# Mutating a minibinder against a Mesorhizobium DUF5666 domain-containing protein

Target sequence, possibly one domain of the full protein: MAREISIGDKVAILATAGKRIEDRVTLHIPTANFPYSIVDPKAKPGDKIRFEGEAVHVDEELDRVTVQVLGRVTVDAATVQMVAKYRRPRGTTPLHQKPI

Starting minibinder, 86 residues: SLKRRLRRALNRYFRDFKALVRSALDQGLISEGYAEFAIGVFSDAVKNERRLIAKGNPSVTLDDLRSYAEYQSQDVRREIAREAAQ

Here is the predicted structure of the unmutated complex.
């Protein structure tokens, strides 16, 4: 089932740990434009690391999504997992009184 | 053009980042191992995006570049704080 990602949705991306120096590891994020790194004393090369964040931009023409996780990360929508669909807040409370 | 602005910004951000790392290293605020690691990560980003821009297929906006440079610079500041706490 193809999931449509919208601005405001909570989504997840899956990174793979790469080169490690001391307590830091590089991250390979499929279809991402930039390499990242994090402090993770236990991650080993090849480990999967999941990040959750809000979708802040959607490029429907290119089918790419920008997620707020390690700063703004832009990836192909097909590589993103839906976590929670954005729900708009409920609106006004109904009026109790009749106007005169 | 957008391609030229992206290439100029990419080069400027990387130059400024290297200066930040070099300054922190020279002041003894970070280790040589971390400095080499941090520059290596950003250098890989620069090499890849330069290739895409040259092909006419830039994959990022100016905002994406700024956010990436900011994240990398914040990582240097976090490392300085970690070293100071030891």
């Amino acid at each position: 089932m193809a999931r449509e990602i919208s601005i405001g949705d909570k989504v997840a991306i899956l990174a793979t740990a790469g080169k490690r120096i001391e307590d830091r590891v590089t991250l390979h994020i499929p279809t991402a434009n930039f390499p990242y790194s994090i402090v993770d004393p236990k991650a080993k090369p090849g480990d999967k690391i999941r990040f959750e964040g809000e979708a802040v931009h959607v490029d429907e023409e290119l089918d790419r999504v920008t997620v707020q996780v390690l700063g703004r990360v832009t990836v192909d929508a097909a590589t993103v997992q839906m976590v929670a669909k954005y729900r708009r807040p409920r609106g006004t409370t109904p009026l109790h009184q009749k106007p005169i | 053009s957008l391609k030229r602005r992206l290439r100029r910004a990419l080069n400027r951000y990387f130059r400024d980042f290297k200066a930040l790392v070099r300054s922190a290293l020279d002041q003894g605020l970070i280790s040589e191992g971390y400095a080499e690691f941090a520059i290596g990560v950003f250098s890989d980003a620069v090499k890849n995006e330069r290739r895409l821009i040259a092909k006419g297929n830039p994959s990022v906006t100016l905002d994406d570049l700024r956010s990436y440079a900011e994240y990398q610079s914040q990582d240097v500041r976090r490392e300085i704080a970690r070293e100071a706490a030891q």

The site spans target strands and loops, with a hydrophobic stretch at Phe34, Pro35 and Tyr36 and a charged patch around Arg24. The binder meets it with helix 2, helix 3 and the loop between them. All structures and outcomes here are computed, and none is measured.

## Trial 1: Asp64 to Leu and Asp75 to Ala

On binder helix 3, Asp64 grazes target Phe34 and Thr74, while Asp75 forms a salt bridge with target Arg24. Swap in Leu and Ala, respectively, and the design ends up a weaker predicted binder.

The variant has no reliable bound pose. Losing the salt bridge is a plausible cause, but the two mutations cannot be separated.

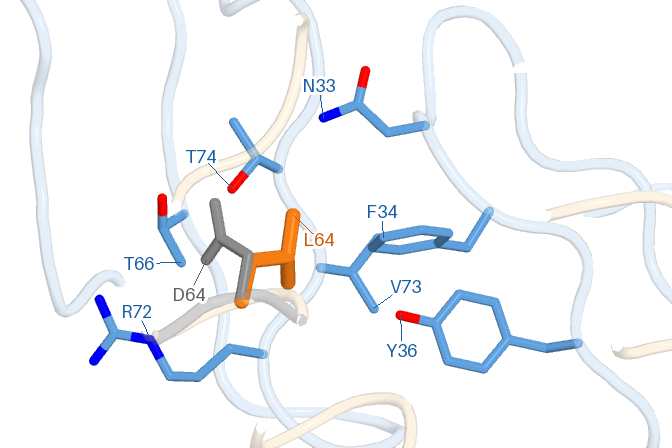
Asp64 to Leu, overlaid on the starting pose near target Phe34 and Thr74, with the old side chain gray, the new one orange and target residues blue. Only one of the repeated predictions is pictured each time, with dashes for its possible hydrogen bonds; the discussion ignores those that don't recur across predictions.

## Trial 2: Arg82 to Pro

Binder Arg82, late in helix 3, pairs with target Asp23 and lies near the like charge of target Arg24. Relative to the running best, Pro seems to disfavor complex formation in the model.

Again the pose is uncertain. Proline removes the charge and lacks a backbone NH, so it probably disturbs the helix too.

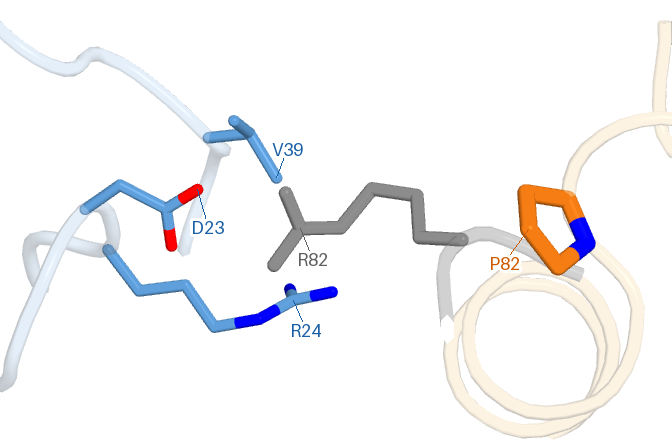
Arg82 to Pro, overlaid on the starting pose near target Asp23, Arg24 and Val39.

## Trial 3: Glu83 to Arg

Binder Glu83, on helix 3, makes no lasting target contact. With Arg, the binder is predicted to bind far more avidly, and this becomes the running best.

Arg83 forms a salt bridge with target Glu22, which also gains a hydrogen bond from binder Ser31. Reversing the charge likely suits this acidic loop, even though binder Glu79 now sits near Glu22 and binder Tyr71 loses its hydrogen bond to the target Ser37 backbone.

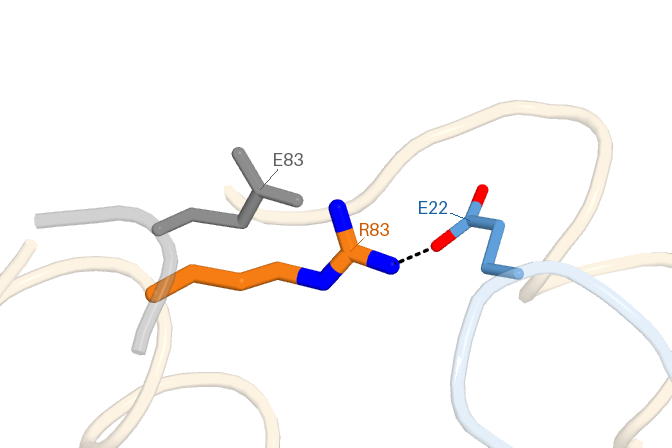
Glu83 to Arg beside target Glu22.

## Trial 4: Phe37 to Met and Tyr68 to Leu

Binder Phe37, on helix 2, rests against target Ile21, Arg24, Val25, Thr26 and Ser37. Binder Tyr68, on helix 3, contacts target Phe34 and Tyr36 and hydrogen-bonds to the Pro35 backbone. Swap in Met and Leu, and predicted binding ends up much weaker.

Met37 loses target Val25, Leu68 keeps only target Phe34, and binder Ser59 stops bonding to target Asn33. The rings probably fit this surface better, though either mutation could dominate.

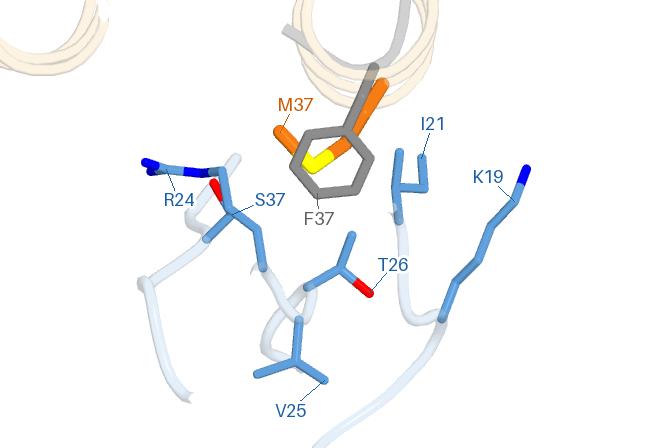
Phe37 to Met among target Ile21, Arg24, Val25, Thr26 and Ser37.

## Trial 5: Ser59 to Asn

Ser59, in the binder's connecting loop, hydrogen-bonds to target Asn33. Relative to the running best, Asn is predicted to disfavor complex formation.

Asn59 only brushes target Asn33 and Arg64, and binder Arg83 loses its salt bridge. The longer amide may not match the geometry of serine's hydroxyl.

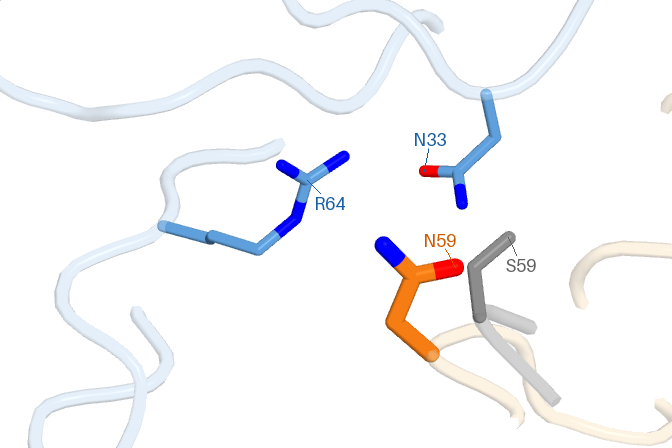
Ser59 to Asn near target Asn33 and Arg64.

## Trial 6: Arg82 to Lys

Binder Arg82 now touches target Val39 as well as pairing with Asp23. With Lys, the model suggests, the binder may well bind less avidly.

Lys82 keeps that pairing but leaves target Val39 and approaches the positive target Arg24. Binder Arg83 loses its bridge, while binder Asp64 gains one to target Arg72. Positive charge alone seems insufficient at position 82.

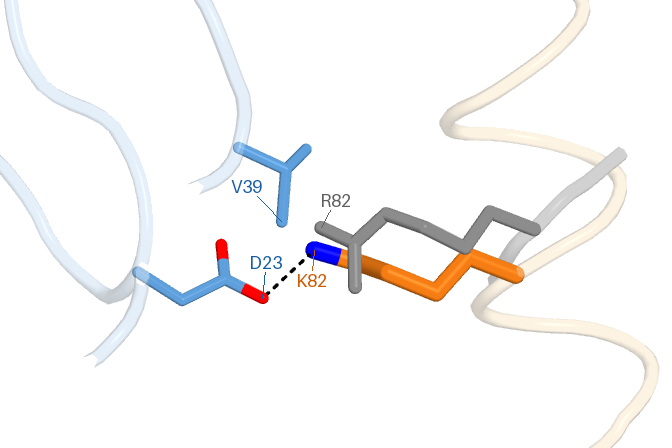
Arg82 to Lys beside target Asp23 and Val39.

## Trial 7: Tyr71 to Phe

Binder Tyr71, on helix 3, lies against target Tyr36, Leu70 and Gly71. Swap in Phe and predicted binding ends up much like that of the running best, which keeps Tyr.

Phe71 makes the same contacts, suggesting that the hydroxyl adds little.

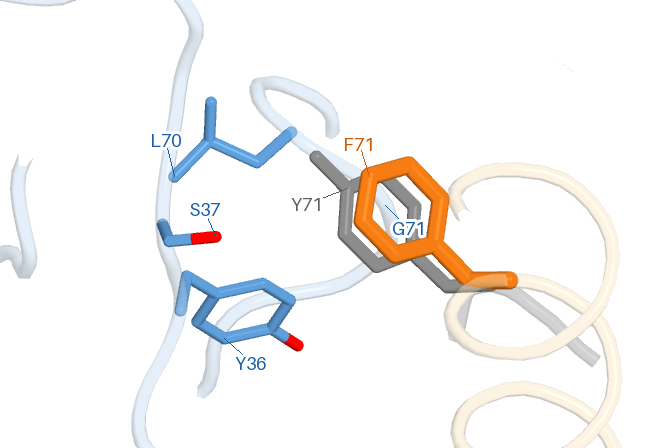
Tyr71 to Phe near target Tyr36, Leu70 and Gly71.

## Trial 8: Arg82 to His

Binder Arg82 reaches target Asp23 and Val39. Relative to the running best, His seems to strongly disfavor the modelled complex.

His82 offers Asp23 only a hydrogen bond, and binder Arg83 loses its bridge. Shorter and mostly neutral, histidine probably lacks both the reach and the charge of arginine.

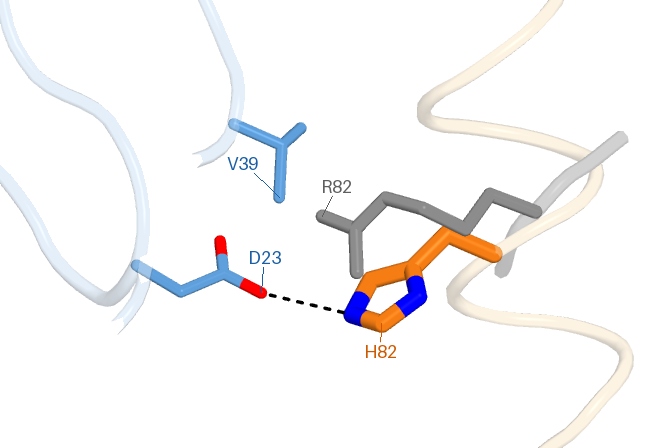
Arg82 to His beside target Asp23 and Val39.

## Trial 9: Leu65 to Ile and Arg83 to Glu

On binder helix 3, Leu65 contacts target Phe34 and Arg83 pairs with target Glu22. With Ile and Glu, the binder is expected to bind far less avidly.

Ile65 scarcely reaches Phe34, and Glu22 loses its links to binder positions 31 and 83. Trial 3 isolates the effect of position 83, so undoing that mutation likely explains much of the drop.

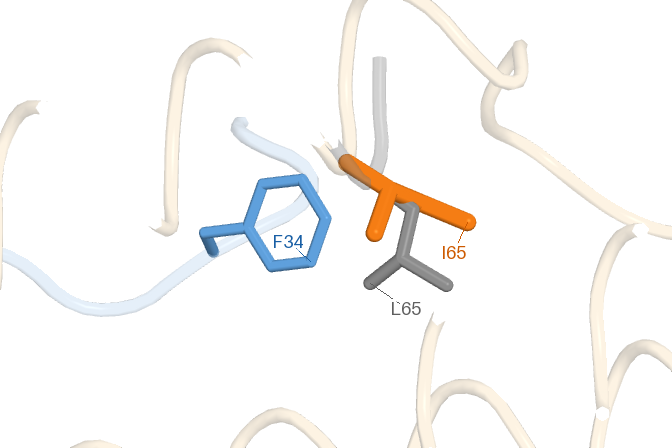
Leu65 to Ile beside target Phe34.

## Trial 10: Val41 to Phe and Ala45 to Phe

Binder Val41 and Ala45, a turn apart on helix 2, both touch target Pro35. Swap in Phe at both and the design ends up a weaker predicted binder.

Phe41 adds target Thr26, Tyr36 and Ser37, and Phe45 adds target Phe34, but binder Ser59 loses its hydrogen bond. The extra bulk may shift an already close fit.

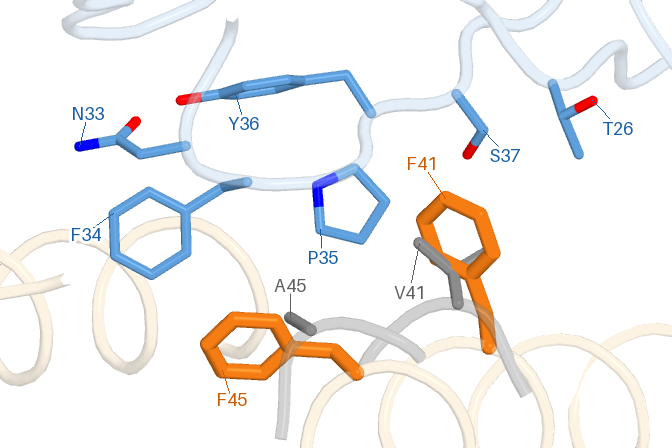
Val41 to Phe and Ala45 to Phe around target Phe34, Pro35 and Tyr36.

## Trial 11: Ala45 to Asp

Binder Ala45 sits against target Pro35. Relative to the running best, Asp is predicted to disfavor complex formation sharply.

No dependable pose emerges. A carboxylate pressed against a nonpolar ring would probably shed water without gaining a partner.

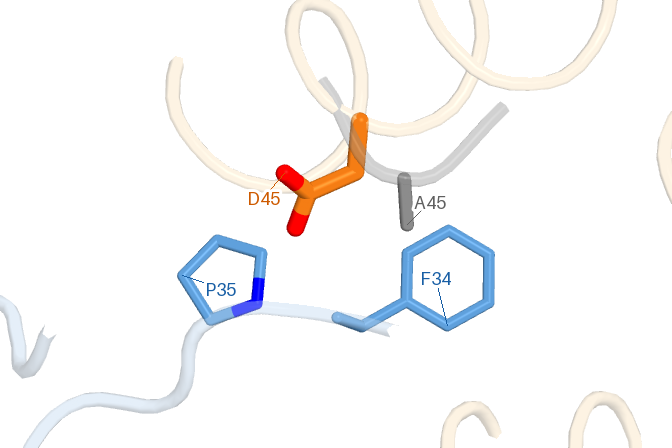
Ala45 to Asp near target Phe34 and Pro35.

## Trial 12: Asp64 to Tyr

Binder Asp64 skims target Asn33, Phe34 and Thr74. With Tyr, the binder may well bind less avidly, according to the prediction.

Tyr64 presses against all three and hydrogen-bonds to the Thr74 backbone, while binder Val60 loses target Asn33 and Phe34. With so much gained, the contacts do not clearly explain the decline.

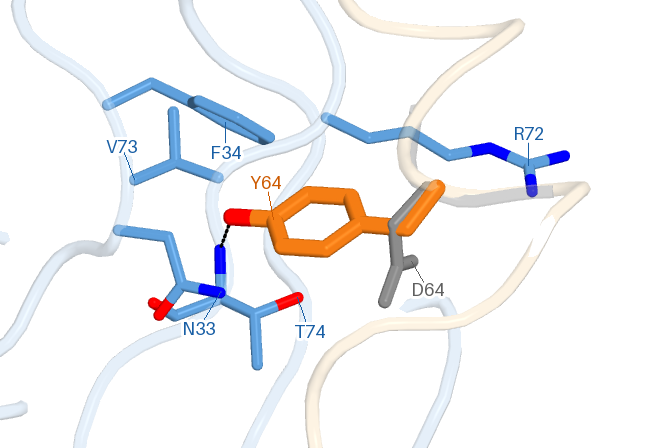
Asp64 to Tyr near target Asn33, Phe34 and Thr74.

## Trial 13: Glu49 to Tyr

Binder Glu49, on helix 2, leans on target Phe34. Swap in Tyr and computed binding ends up far weaker.

Tyr49 still touches Phe34, but neighboring contacts rearrange. Binder Asn48 and Leu52 engage target Asn33, while binder Ser59 loses its hydrogen bond and Val60 its packing. The large ring may displace the binder's loop.

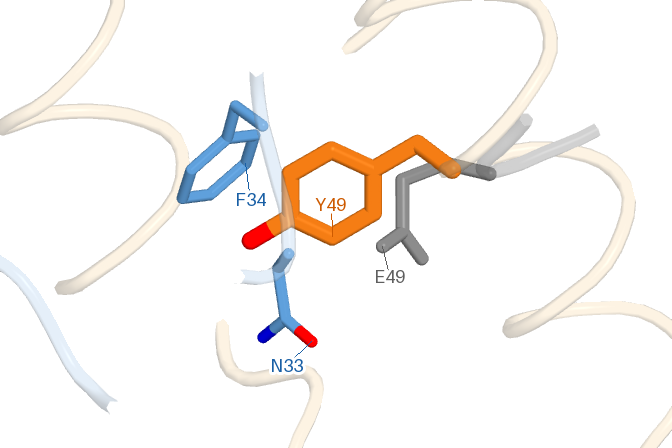
Glu49 to Tyr beside target Asn33 and Phe34.

## Trial 14: Gly33 to Ala and Pro58 to Arg

Binder Gly33, on helix 2, just reaches target Ile21, and binder Pro58, in the loop, has no consistent partner. With Ala and Arg, the binder is predicted to bind more avidly, and both mutations join the running best.

Ala33 settles against Ile21, whereas Arg58 finds no stable contact, and binder Ser59 and Val60 lose contacts with target Asn33. The added methyl may improve packing and steady the helix, but neither mutation is tested alone.

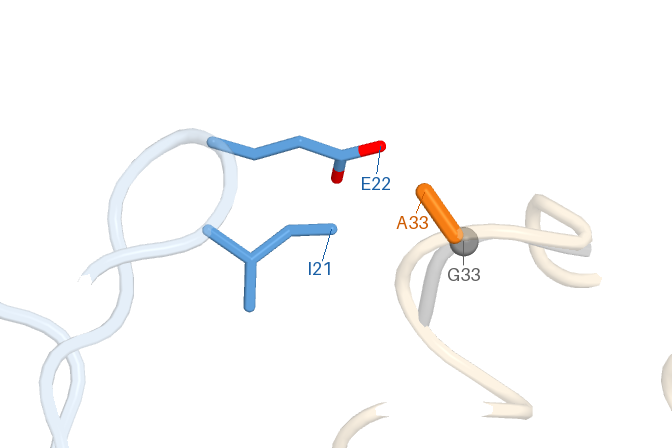
Gly33 to Ala near target Ile21 and Glu22.

## Trial 15: Ser67 to Asn

Binder Ser67, on helix 3, lightly touches target Arg72. Relative to the running best, Asn seems to leave predicted complex formation about the same, so Ser stays.

Asn67 makes equally little contact, which suggests a peripheral position.

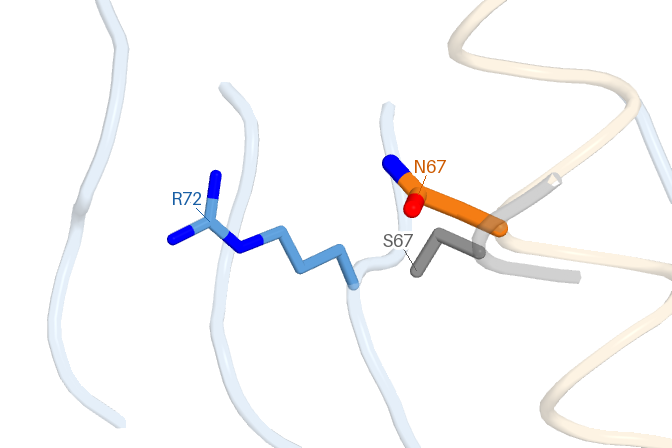
Ser67 to Asn beside target Arg72.

## Trial 16: Glu49 to Asn

Binder Glu49 still rests on target Phe34. Swap in Asn and the design ends up a stronger predicted binder, becoming the running best.

Asn49 keeps that contact and hydrogen-bonds to the backbone of target Asn33. Binder Leu52 now meets Asn33 too, and binder Ser59 bonds to it through both backbone and side chain. A short, neutral amide probably supplies a hydrogen-bond donor that Glu lacks, without the bulk of Tyr.

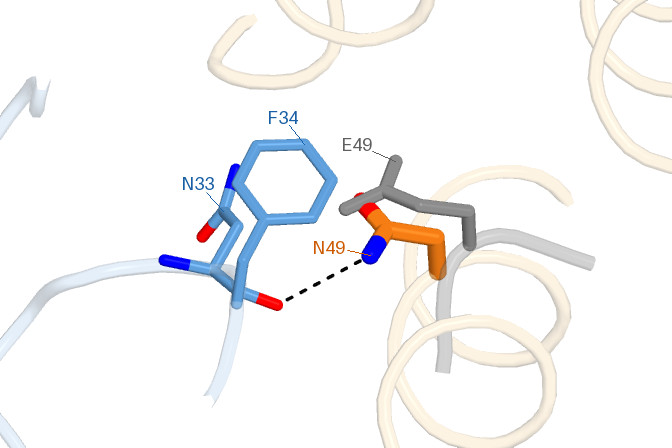
Glu49 to Asn beside target Asn33 and Phe34.

## The final design

The overall best carries Gly33 to Ala, Glu49 to Asn, Pro58 to Arg and Glu83 to Arg. It is predicted to bind far better than the start, with a confidently modelled interface in which binder Arg58 now touches target Leu62.

Final sequence: SLKRRLRRALNRYFRDFKALVRSALDQGLISEAYAEFAIGVFSDAVKNNRRLIAKGNRSVTLDDLRSYAEYQSQDVRREIARRAAQ

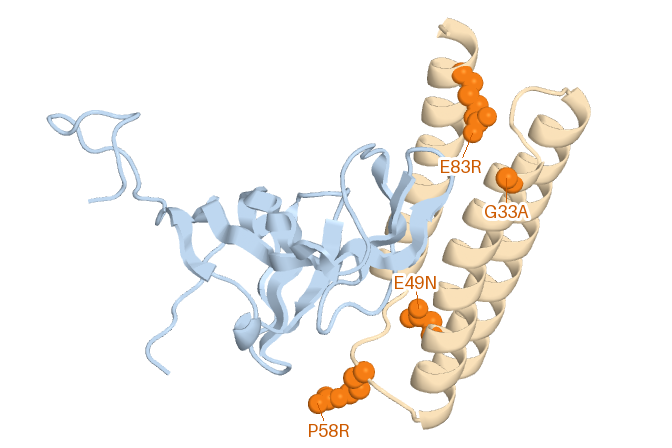
The final complex, with the target pale blue, the binder pale orange and the mutated side chains as orange spheres.

## What this target wants

At the charged patch, the predictions favor Arg at binder positions 82 and 83, facing target Asp23 and Glu22. Binder Asp75 and Glu79 pair with target Arg24, though neither is tested alone.

For packing, they favor keeping aromatic rings at binder positions 37, 68 and 71, with either Tyr or Phe at 71, and compact nonpolar residues at 41 and 45 over target Pro35. Around target Asn33 they favor short hydrogen-bonding side chains, namely binder Asn49 and Ser59. Binder Ala33 and Arg58 are supported as a pair.

In the binder, the predictions argue against Pro, Lys or His at 82, acidic residues at 45 or 83, Tyr at 49 or 64, and Phe at 41 and 45 together. Near target Phe34 and Pro35, they favor a close fit over larger side chains that simply touch more of the target.